Scientist: The target is a DUF4314 domain-containing protein from Streptococcus: MNYKIKNEIKKKYPIGSIIKLIKMDDPYAPPIGTIGKIVDIDDIGSLLIRWENGSSLRVTAYDDKIEIVKSF

The starting binder is an antibody Fv: VH: QVQLVQSGAEVKKPGASVKVSCKAFGYDILLFQMHWVRQAPGQGLEWVGWIQFQGGETNYAQKFQGRVTMTRDTSISTAYMELSRLRSDDTAVYYCARLTLPPVDPESNTYWGQGTMVTVSS VL: DIQMTQSPSSVSASVGDRVTIACRASQSITDDLNWYQQRPGKAPQLLIYAATSLQSGVPSRFSGSGSGTDFTLTINSLQPEDFATYYCQQHDSFPLTFGGGTKLEIK

The predicted pose of the binder on its target:
Amino acid sequence: MNYKIKNEIKKKYPIGSIIKLIKMDDPYAPPIGTIGKIVDIDDIGSLLIRWENGSSLRVTAYDDKIEIVKSF
Amino acid sequence: QVQLVQSGAEVKKPGASVKVSCKAFGYDILLFQMHWVRQAPGQGLEWVGWIQFQGGETNYAQKFQGRVTMTRDTSISTAYMELSRLRSDDTAVYYCARLTLPPVDPESNTYWGQGTMVTVSS
Amino acid sequence: DIQMTQSPSSVSASVGDRVTIACRASQSITDDLNWYQQRPGKAPQLLIYAATSLQSGVPSRFSGSGSGTDFTLTINSLQPEDFATYYCQQHDSFPLTFGGGTKLEIK
Repeated sequence: MNYKIKNEIKKKYPIGSIIKLIKMDDPYAPPIGTIGKIVDIDDIGSLLIRWENGSSLRVTAYDDKIEIVKSF
Repeated sequence: QVQLVQSGAEVKKPGASVKVSCKAFGYDILLFQMHWVRQAPGQGLEWVGWIQFQGGETNYAQKFQGRVTMTRDTSISTAYMELSRLRSDDTAVYYCARLTLPPVDPESNTYWGQGTMVTVSS
Repeated sequence: DIQMTQSPSSVSASVGDRVTIACRASQSITDDLNWYQQRPGKAPQLLIYAATSLQSGVPSRFSGSGSGTDFTLTINSLQPEDFATYYCQQHDSFPLTFGGGTKLEIK
């Protein structure tokens, strides 16, 4: 993954931010509206999320949509 | 409005099993895990594990791995915790709880059931 | 597992006193720390989340501070209803772990 693109994702979605799921087209996705915390970004630009419903699915900036509801 | 209502107290003999229920009211249960936390008399709080309502996935504290089974029935908004091969040191109040991330609205709080006393005695 | 060490285990204090309770994590948990109050015979209730943020409806005499590994709950001007047991709890990683509790008793 391009290092510059990873840094731009980190700027848009700071680690520690609280997010709400808006769109994820995956049969195992958490429900729309699920709250989570961004805990890391992987080498391919996916956001590692600690979801309140216990899901382990990552958010991809390309396919998925989230809303930041609290940023630190 | 959010409420967790647990099944009644249980008295068991060593070696038996107990199954505690927790019915959730007033929120979308698919958005949250249900946690189980126990407290022995006069002691602190101890996390047992969680269950995800949506998929039924579970995560157990290592201490309880192999003895605890958590299940749920989404159609009646109810979670269950079953603890097997009971011993006297399993005597505790067992709470279900919706534990949450920092709040972004009034619904973002922790909510606890009233607790279920499980007494294990010879 | 993240061990939470809470001190003191008990405090004897008078109405109007200032009390501090410490909680230490065995590794950094950033600000992923809750404080709970538990009255006898009742379930715990959330006081402080994110280490420093006061839960809605909690009196302003309660405050939390710290980040990383060292955290403090402070109660200014104790009231009769504050005599209870207090627990810290980390939610950085599973298993969730609690401090051992601090029982606050009337002197």

Where do they meet?

Colleague: Mainly along target residues A29 to K37 and R50 to G54, both a mix of strand and loop. Binder residues carry H: or L: for the heavy or light chain, numbered sequentially along each chain, and target residues have no prefix. The heavy loops gather around P31 and E52 to G54, while the light loops meet K37 and R50. All structures and outcomes here are computed, and none is measured.

Scientist: What does H:P103I do? This CDR-H3 proline only grazes K70.

Colleague: The modelled interaction gets weaker, so the starting design remains the current lead. No reliable pose emerges. Proline restricts the backbone, and the loop may need that restraint in its present form.

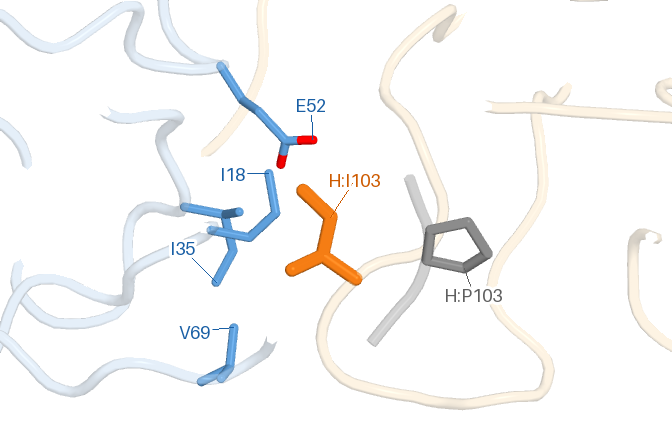
H:P103I with I18, I35, E52 and V69, showing the old side chain in gray, the new one in orange and target residues in blue. Throughout, dashed lines are the polar contacts of just the one model drawn; the description keeps to bonds found in a majority of the models.

Scientist: In the same loop, H:L101 rests against G36 and E52, and its backbone hydrogen-bonds to E52. What about H:L101Q?

Colleague: That weakens the modelled interaction, and the candidate's placement is uncertain. A polar amide is probably a poor substitute for leucine's nonpolar packing surface.

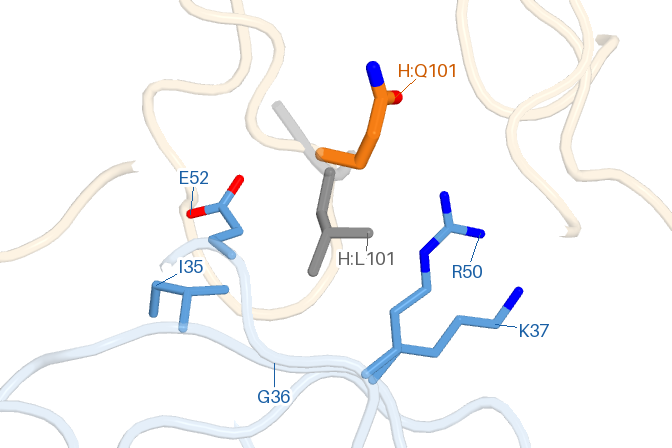
H:L101Q laid onto the earlier design's pose, with G36, R50 and E52.

Scientist: L:D92 in CDR-L3 hydrogen-bonds to R50 through its backbone. How does L:D92M fare?

Colleague: The modelled interaction is about the same, so aspartate stays. Methionine makes the same backbone bond, which likely explains why the side chain matters little.

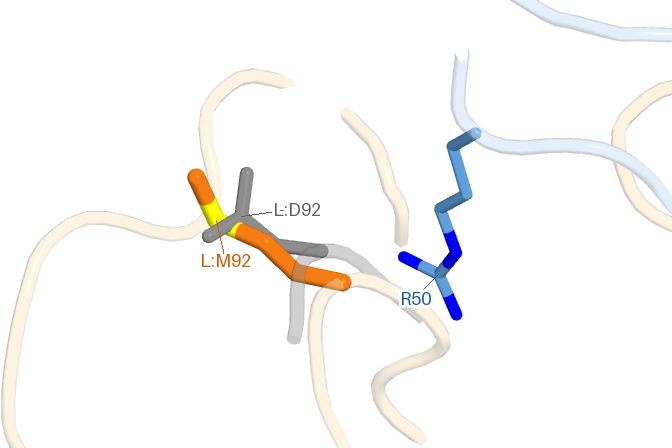
L:D92M beside target residue R50.

Scientist: Nearby, L:F94 just brushes R50. What happens with L:F94D?

Colleague: The modelled interaction gets stronger, and this candidate becomes the current lead. The aspartate forms a salt bridge with R50. A negative charge seems to suit that arginine better than a ring that hardly reaches it.

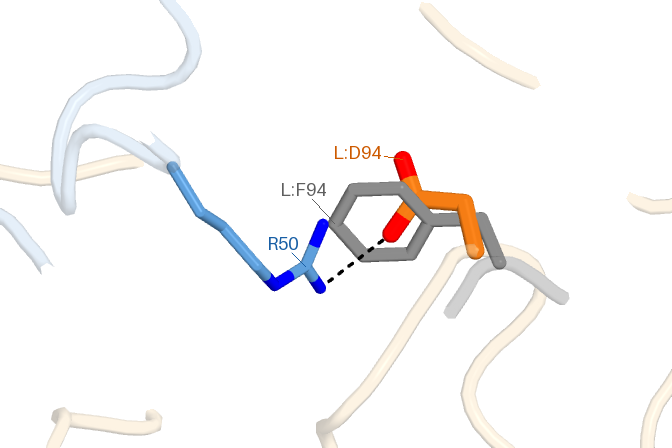
L:F94D beside target residue R50.

Scientist: H:T100 in CDR-H3 hydrogen-bonds to E52. And H:T100R?

Colleague: It makes the modelled interaction much weaker, with no dependable pose. Arginine can pair with glutamate in principle, but it may be too long for a space where threonine already reaches E52.

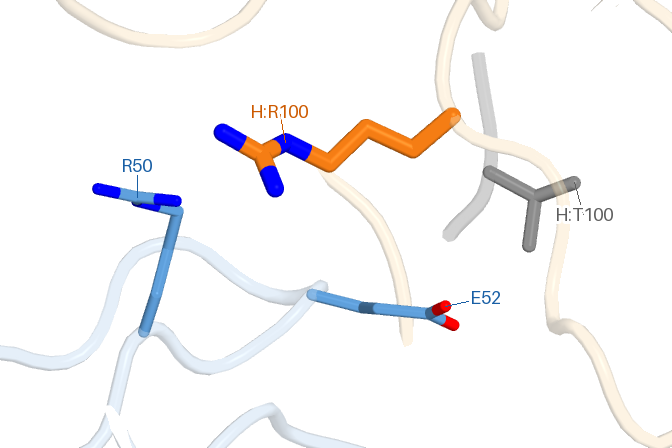
H:T100R with R50 and E52.

Scientist: In the current lead, H:L101 lies against I35, G36 and E52 and keeps its backbone bond. What does H:L101M give?

Colleague: Little difference in the modelled interaction, so leucine stays. Methionine packs against R50 and E52 and preserves the backbone bond to E52. Taken with the glutamine result, this suggests that nonpolar character matters more here than exact shape.

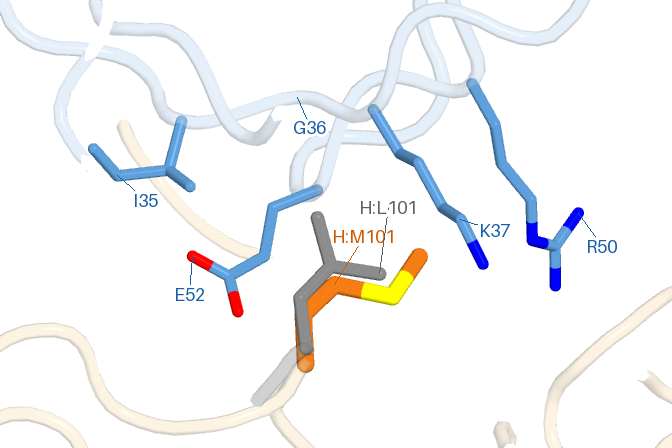
H:L101M with I35, G36, R50 and E52.

Scientist: H:Q33 in CDR-H1 shares a backbone-to-backbone hydrogen bond with E52 and sits against N53 and G54. How about H:Q33H?

Colleague: The modelled interaction becomes far weaker, and the binder cannot be placed with confidence. A rigid ring may fit this target loop less well than flexible glutamine does.

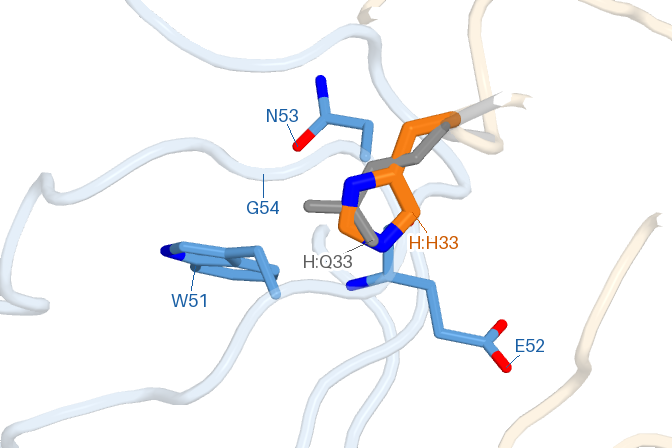
H:Q33H with W51, E52, N53 and G54.

Scientist: H:L30, also in CDR-H1, has only glancing contact with P31 and N53. What comes of H:L30I?

Colleague: A weaker modelled interaction. Isoleucine does pack against P31, so the contacts do not explain the loss.

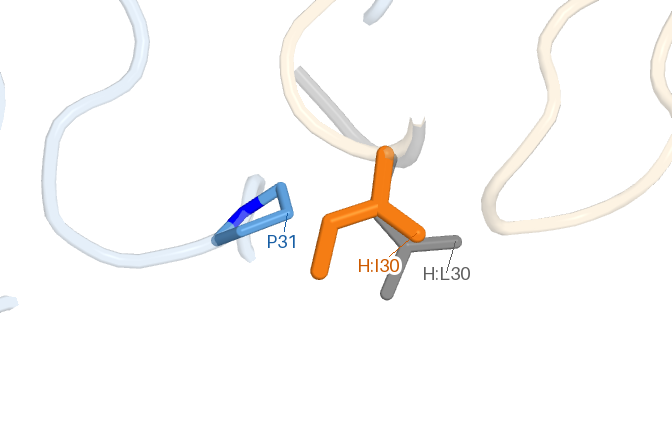
H:L30I beside target residue P31.

Scientist: L:D32 in CDR-L1 forms a salt bridge with K37. What does L:D32E do?

Colleague: The modelled interaction gets weaker. The longer glutamate bridges to both K37 and R50, while L:D94 loses its bridge to R50. The two acids may be competing for one arginine in this setting.

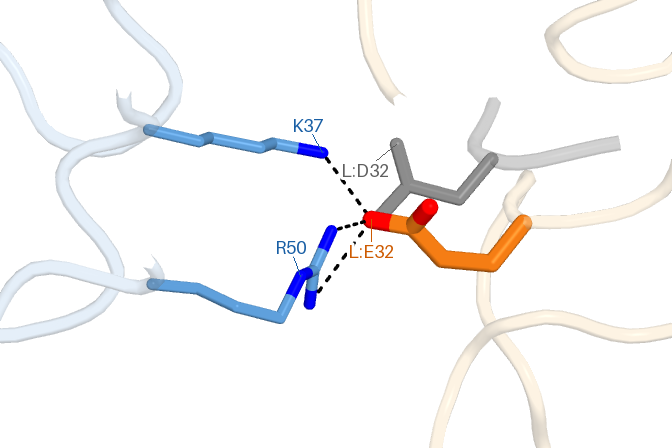
L:D32E with K37 and R50.

Scientist: H:Q54 in CDR-H2 leans on P31 and hydrogen-bonds to N53 and the backbone of A29. What about H:Q54Y?

Colleague: Here the modelled interaction weakens sharply, and no trustworthy pose results. Glutamine's amide can both donate and accept hydrogen bonds, and the bulkier tyrosine probably cannot reproduce that pair of links in the same space.

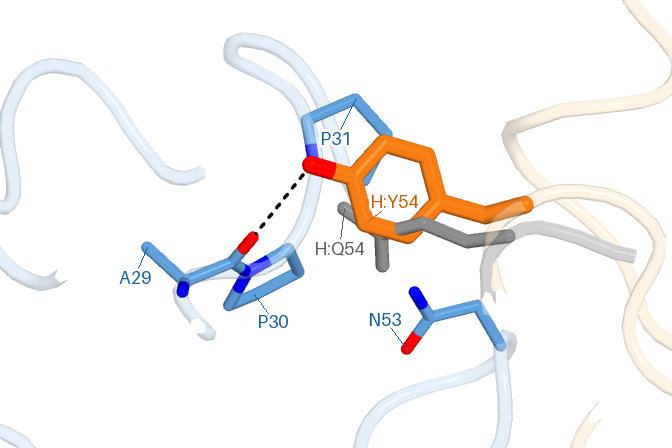
H:Q54Y with A29, P30, P31 and N53.

Scientist: H:F32 in CDR-H1 presses against E52. How does H:F32R turn out?

Colleague: The modelled interaction is much weaker, and its geometry is uncertain. The ring may supply packing or loop support that arginine cannot, even with a charge opposite to that of E52.

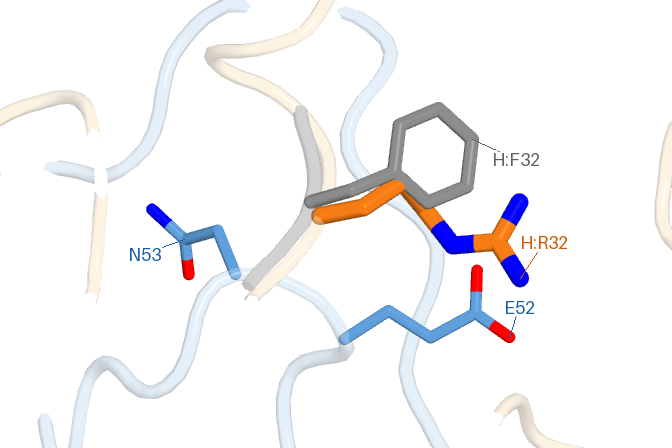
H:F32R with E52 and N53.

Scientist: H:P102 in CDR-H3 makes no consistent contact with the target. What happens with H:P102Y?

Colleague: The modelled interaction gets much stronger, and the change joins L:F94D in the current lead. Tyrosine lies against I18, I35, G36, K37 and R50, and its backbone hydrogen-bonds to E52. Meanwhile H:L101 trades contact with G36 for R50, and H:P103 gains a backbone hydrogen bond to K70. The likely reason is that the large ring covers an underused, partly nonpolar surface. Replacing proline also makes a backbone NH available for bonding.

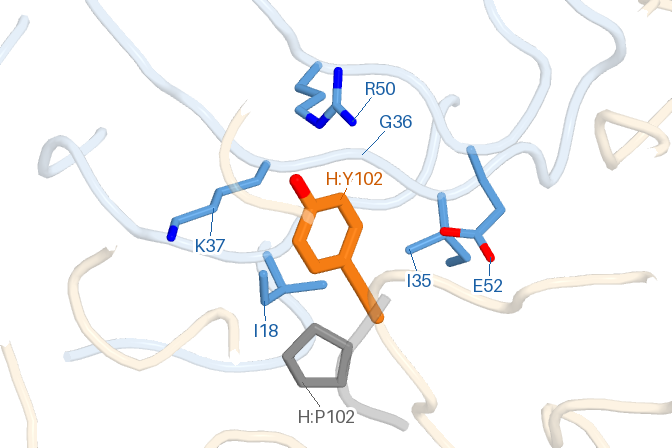
H:P102Y with I18, I35, G36, K37, R50 and E52.

Scientist: With H:P103 now bonded to K70 through its backbone, what does H:P103D do?

Colleague: It weakens the modelled interaction. Aspartate loses that bond and only skims K70, forming no salt bridge. The change may shift the loop away from a favorable shape.

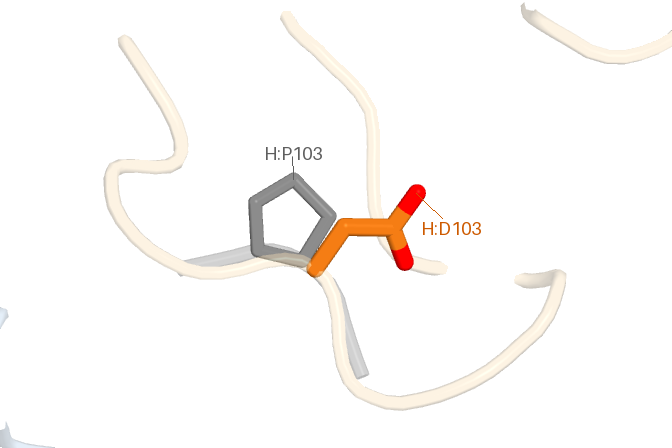
H:P103D, with no target residue close enough to be drawn.

Scientist: And H:P103I in the current lead, starting from that same backbone bond?

Colleague: This time the modelled interaction gets stronger, and the candidate becomes the current lead. Isoleucine keeps the bond to K70, while H:L101 loses contact with R50, so the contacts offer no clear explanation. The same change was unfavorable before L:F94D and H:P102Y were present. Perhaps the neighboring tyrosine now anchors the loop and makes proline's restraint unnecessary.

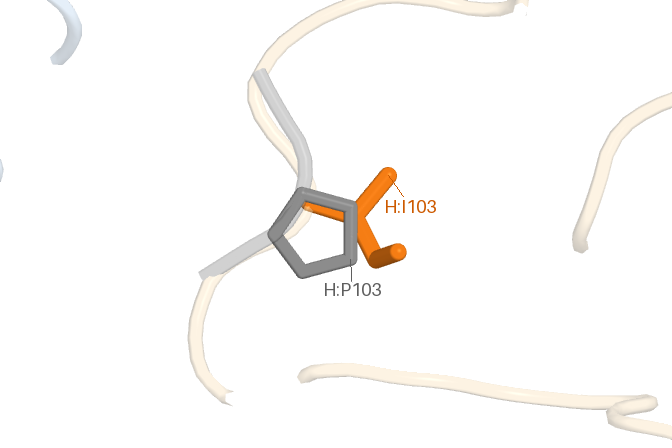
H:P103I, with no target residue close enough to be drawn.

Scientist: L:S93 in CDR-L3 scarcely reaches R50. What about L:S93Q?

Colleague: The modelled interaction holds roughly steady, and serine stays. Glutamine also only grazes R50, so its extra length appears to add nothing.

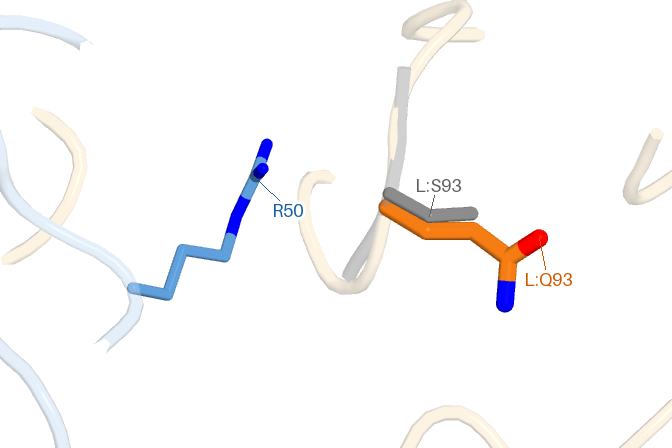
L:S93Q beside target residue R50.

Scientist: L:D32 still has its salt bridge to K37. How does L:D32E fare in the current lead?

Colleague: It leaves the modelled interaction about the same, so aspartate is kept. Glutamate packs against K37 and bridges to it, but L:D31 loses its own bridge to that lysine. Gain and loss may cancel, and this time the L:D94 bridge survives.

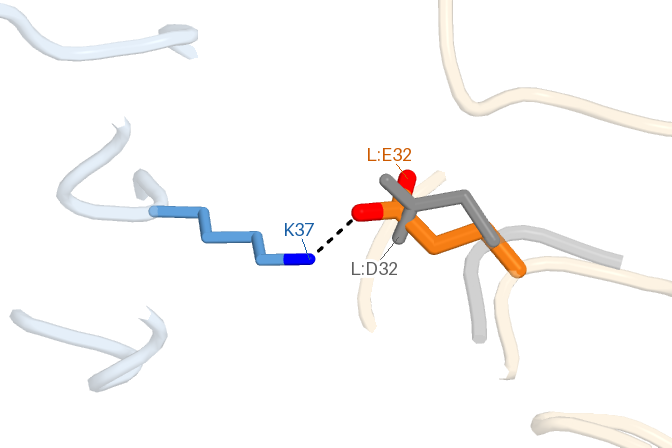
L:D32E beside target residue K37.

Scientist: H:F32 still rests on E52. What does H:F32L give?

Colleague: A far weaker modelled interaction. Leucine leaves E52 and just brushes N53, although H:Y102 picks up packing against E52. Since both arginine and leucine fare poorly, the position seems to need the size or flat shape of the aromatic ring.

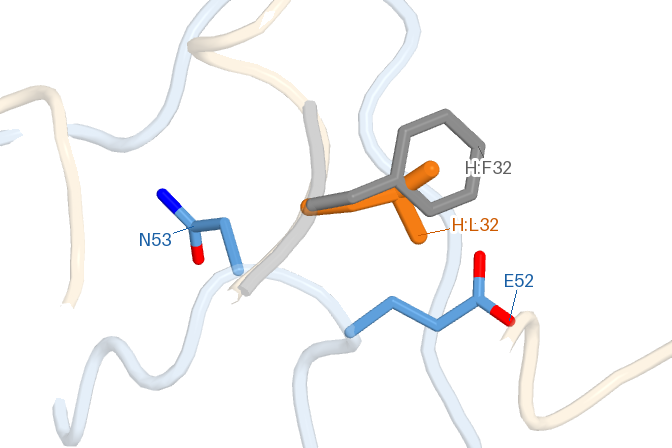
H:F32L with E52 and N53.

Scientist: Which candidate comes out best overall?

Colleague: The one carrying L:F94D + H:P102Y + H:P103I, whose modelled interaction is much stronger than that of the starting design, with a confidently predicted interface. Its sequence is: VH: QVQLVQSGAEVKKPGASVKVSCKAFGYDILLFQMHWVRQAPGQGLEWVGWIQFQGGETNYAQKFQGRVTMTRDTSISTAYMELSRLRSDDTAVYYCARLTLYIVDPESNTYWGQGTMVTVSS VL: DIQMTQSPSSVSASVGDRVTIACRASQSITDDLNWYQQRPGKAPQLLIYAATSLQSGVPSRFSGSGSGTDFTLTINSLQPEDFATYYCQQHDSDPLTFGGGTKLEIK

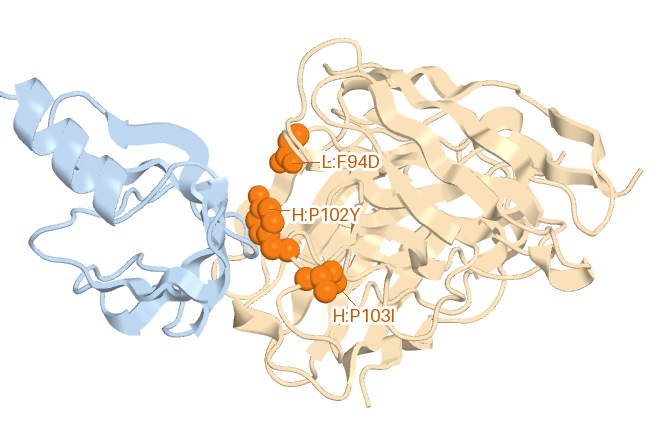
The whole final complex, with the target in pale blue, the binder in pale orange and the side chains that differ from the start as orange spheres.

Scientist: So what does this target want from a binder?

Colleague: The predictions favor a large aromatic side chain, H:Y102, over I18 and I35 to K37, with nonpolar neighbors. Leucine or methionine serves at H:101, and H:V104 covers I35 and V69. Isoleucine is favored at H:103, but only in the design that already has H:Y102 and L:D94.

Around P31 and E52 to G54, they favor a close fit: the ring of H:F32, the amides of H:Q33 and H:Q54, and the small H:T100. On the light chain they favor short acids, with L:D31 and L:D32 facing K37 and L:D94 facing R50. L:92 and L:93 each tolerate the one alternative tried.

They argue against placing arginine at H:32 or H:100 just because E52 is near, or aspartate at H:103 just because K70 is. They also disfavor rings in place of those two glutamines, glutamine at H:101, isoleucine at H:30 and leucine at H:32. A longer acid that displaces another residue's salt bridge brings no predicted gain.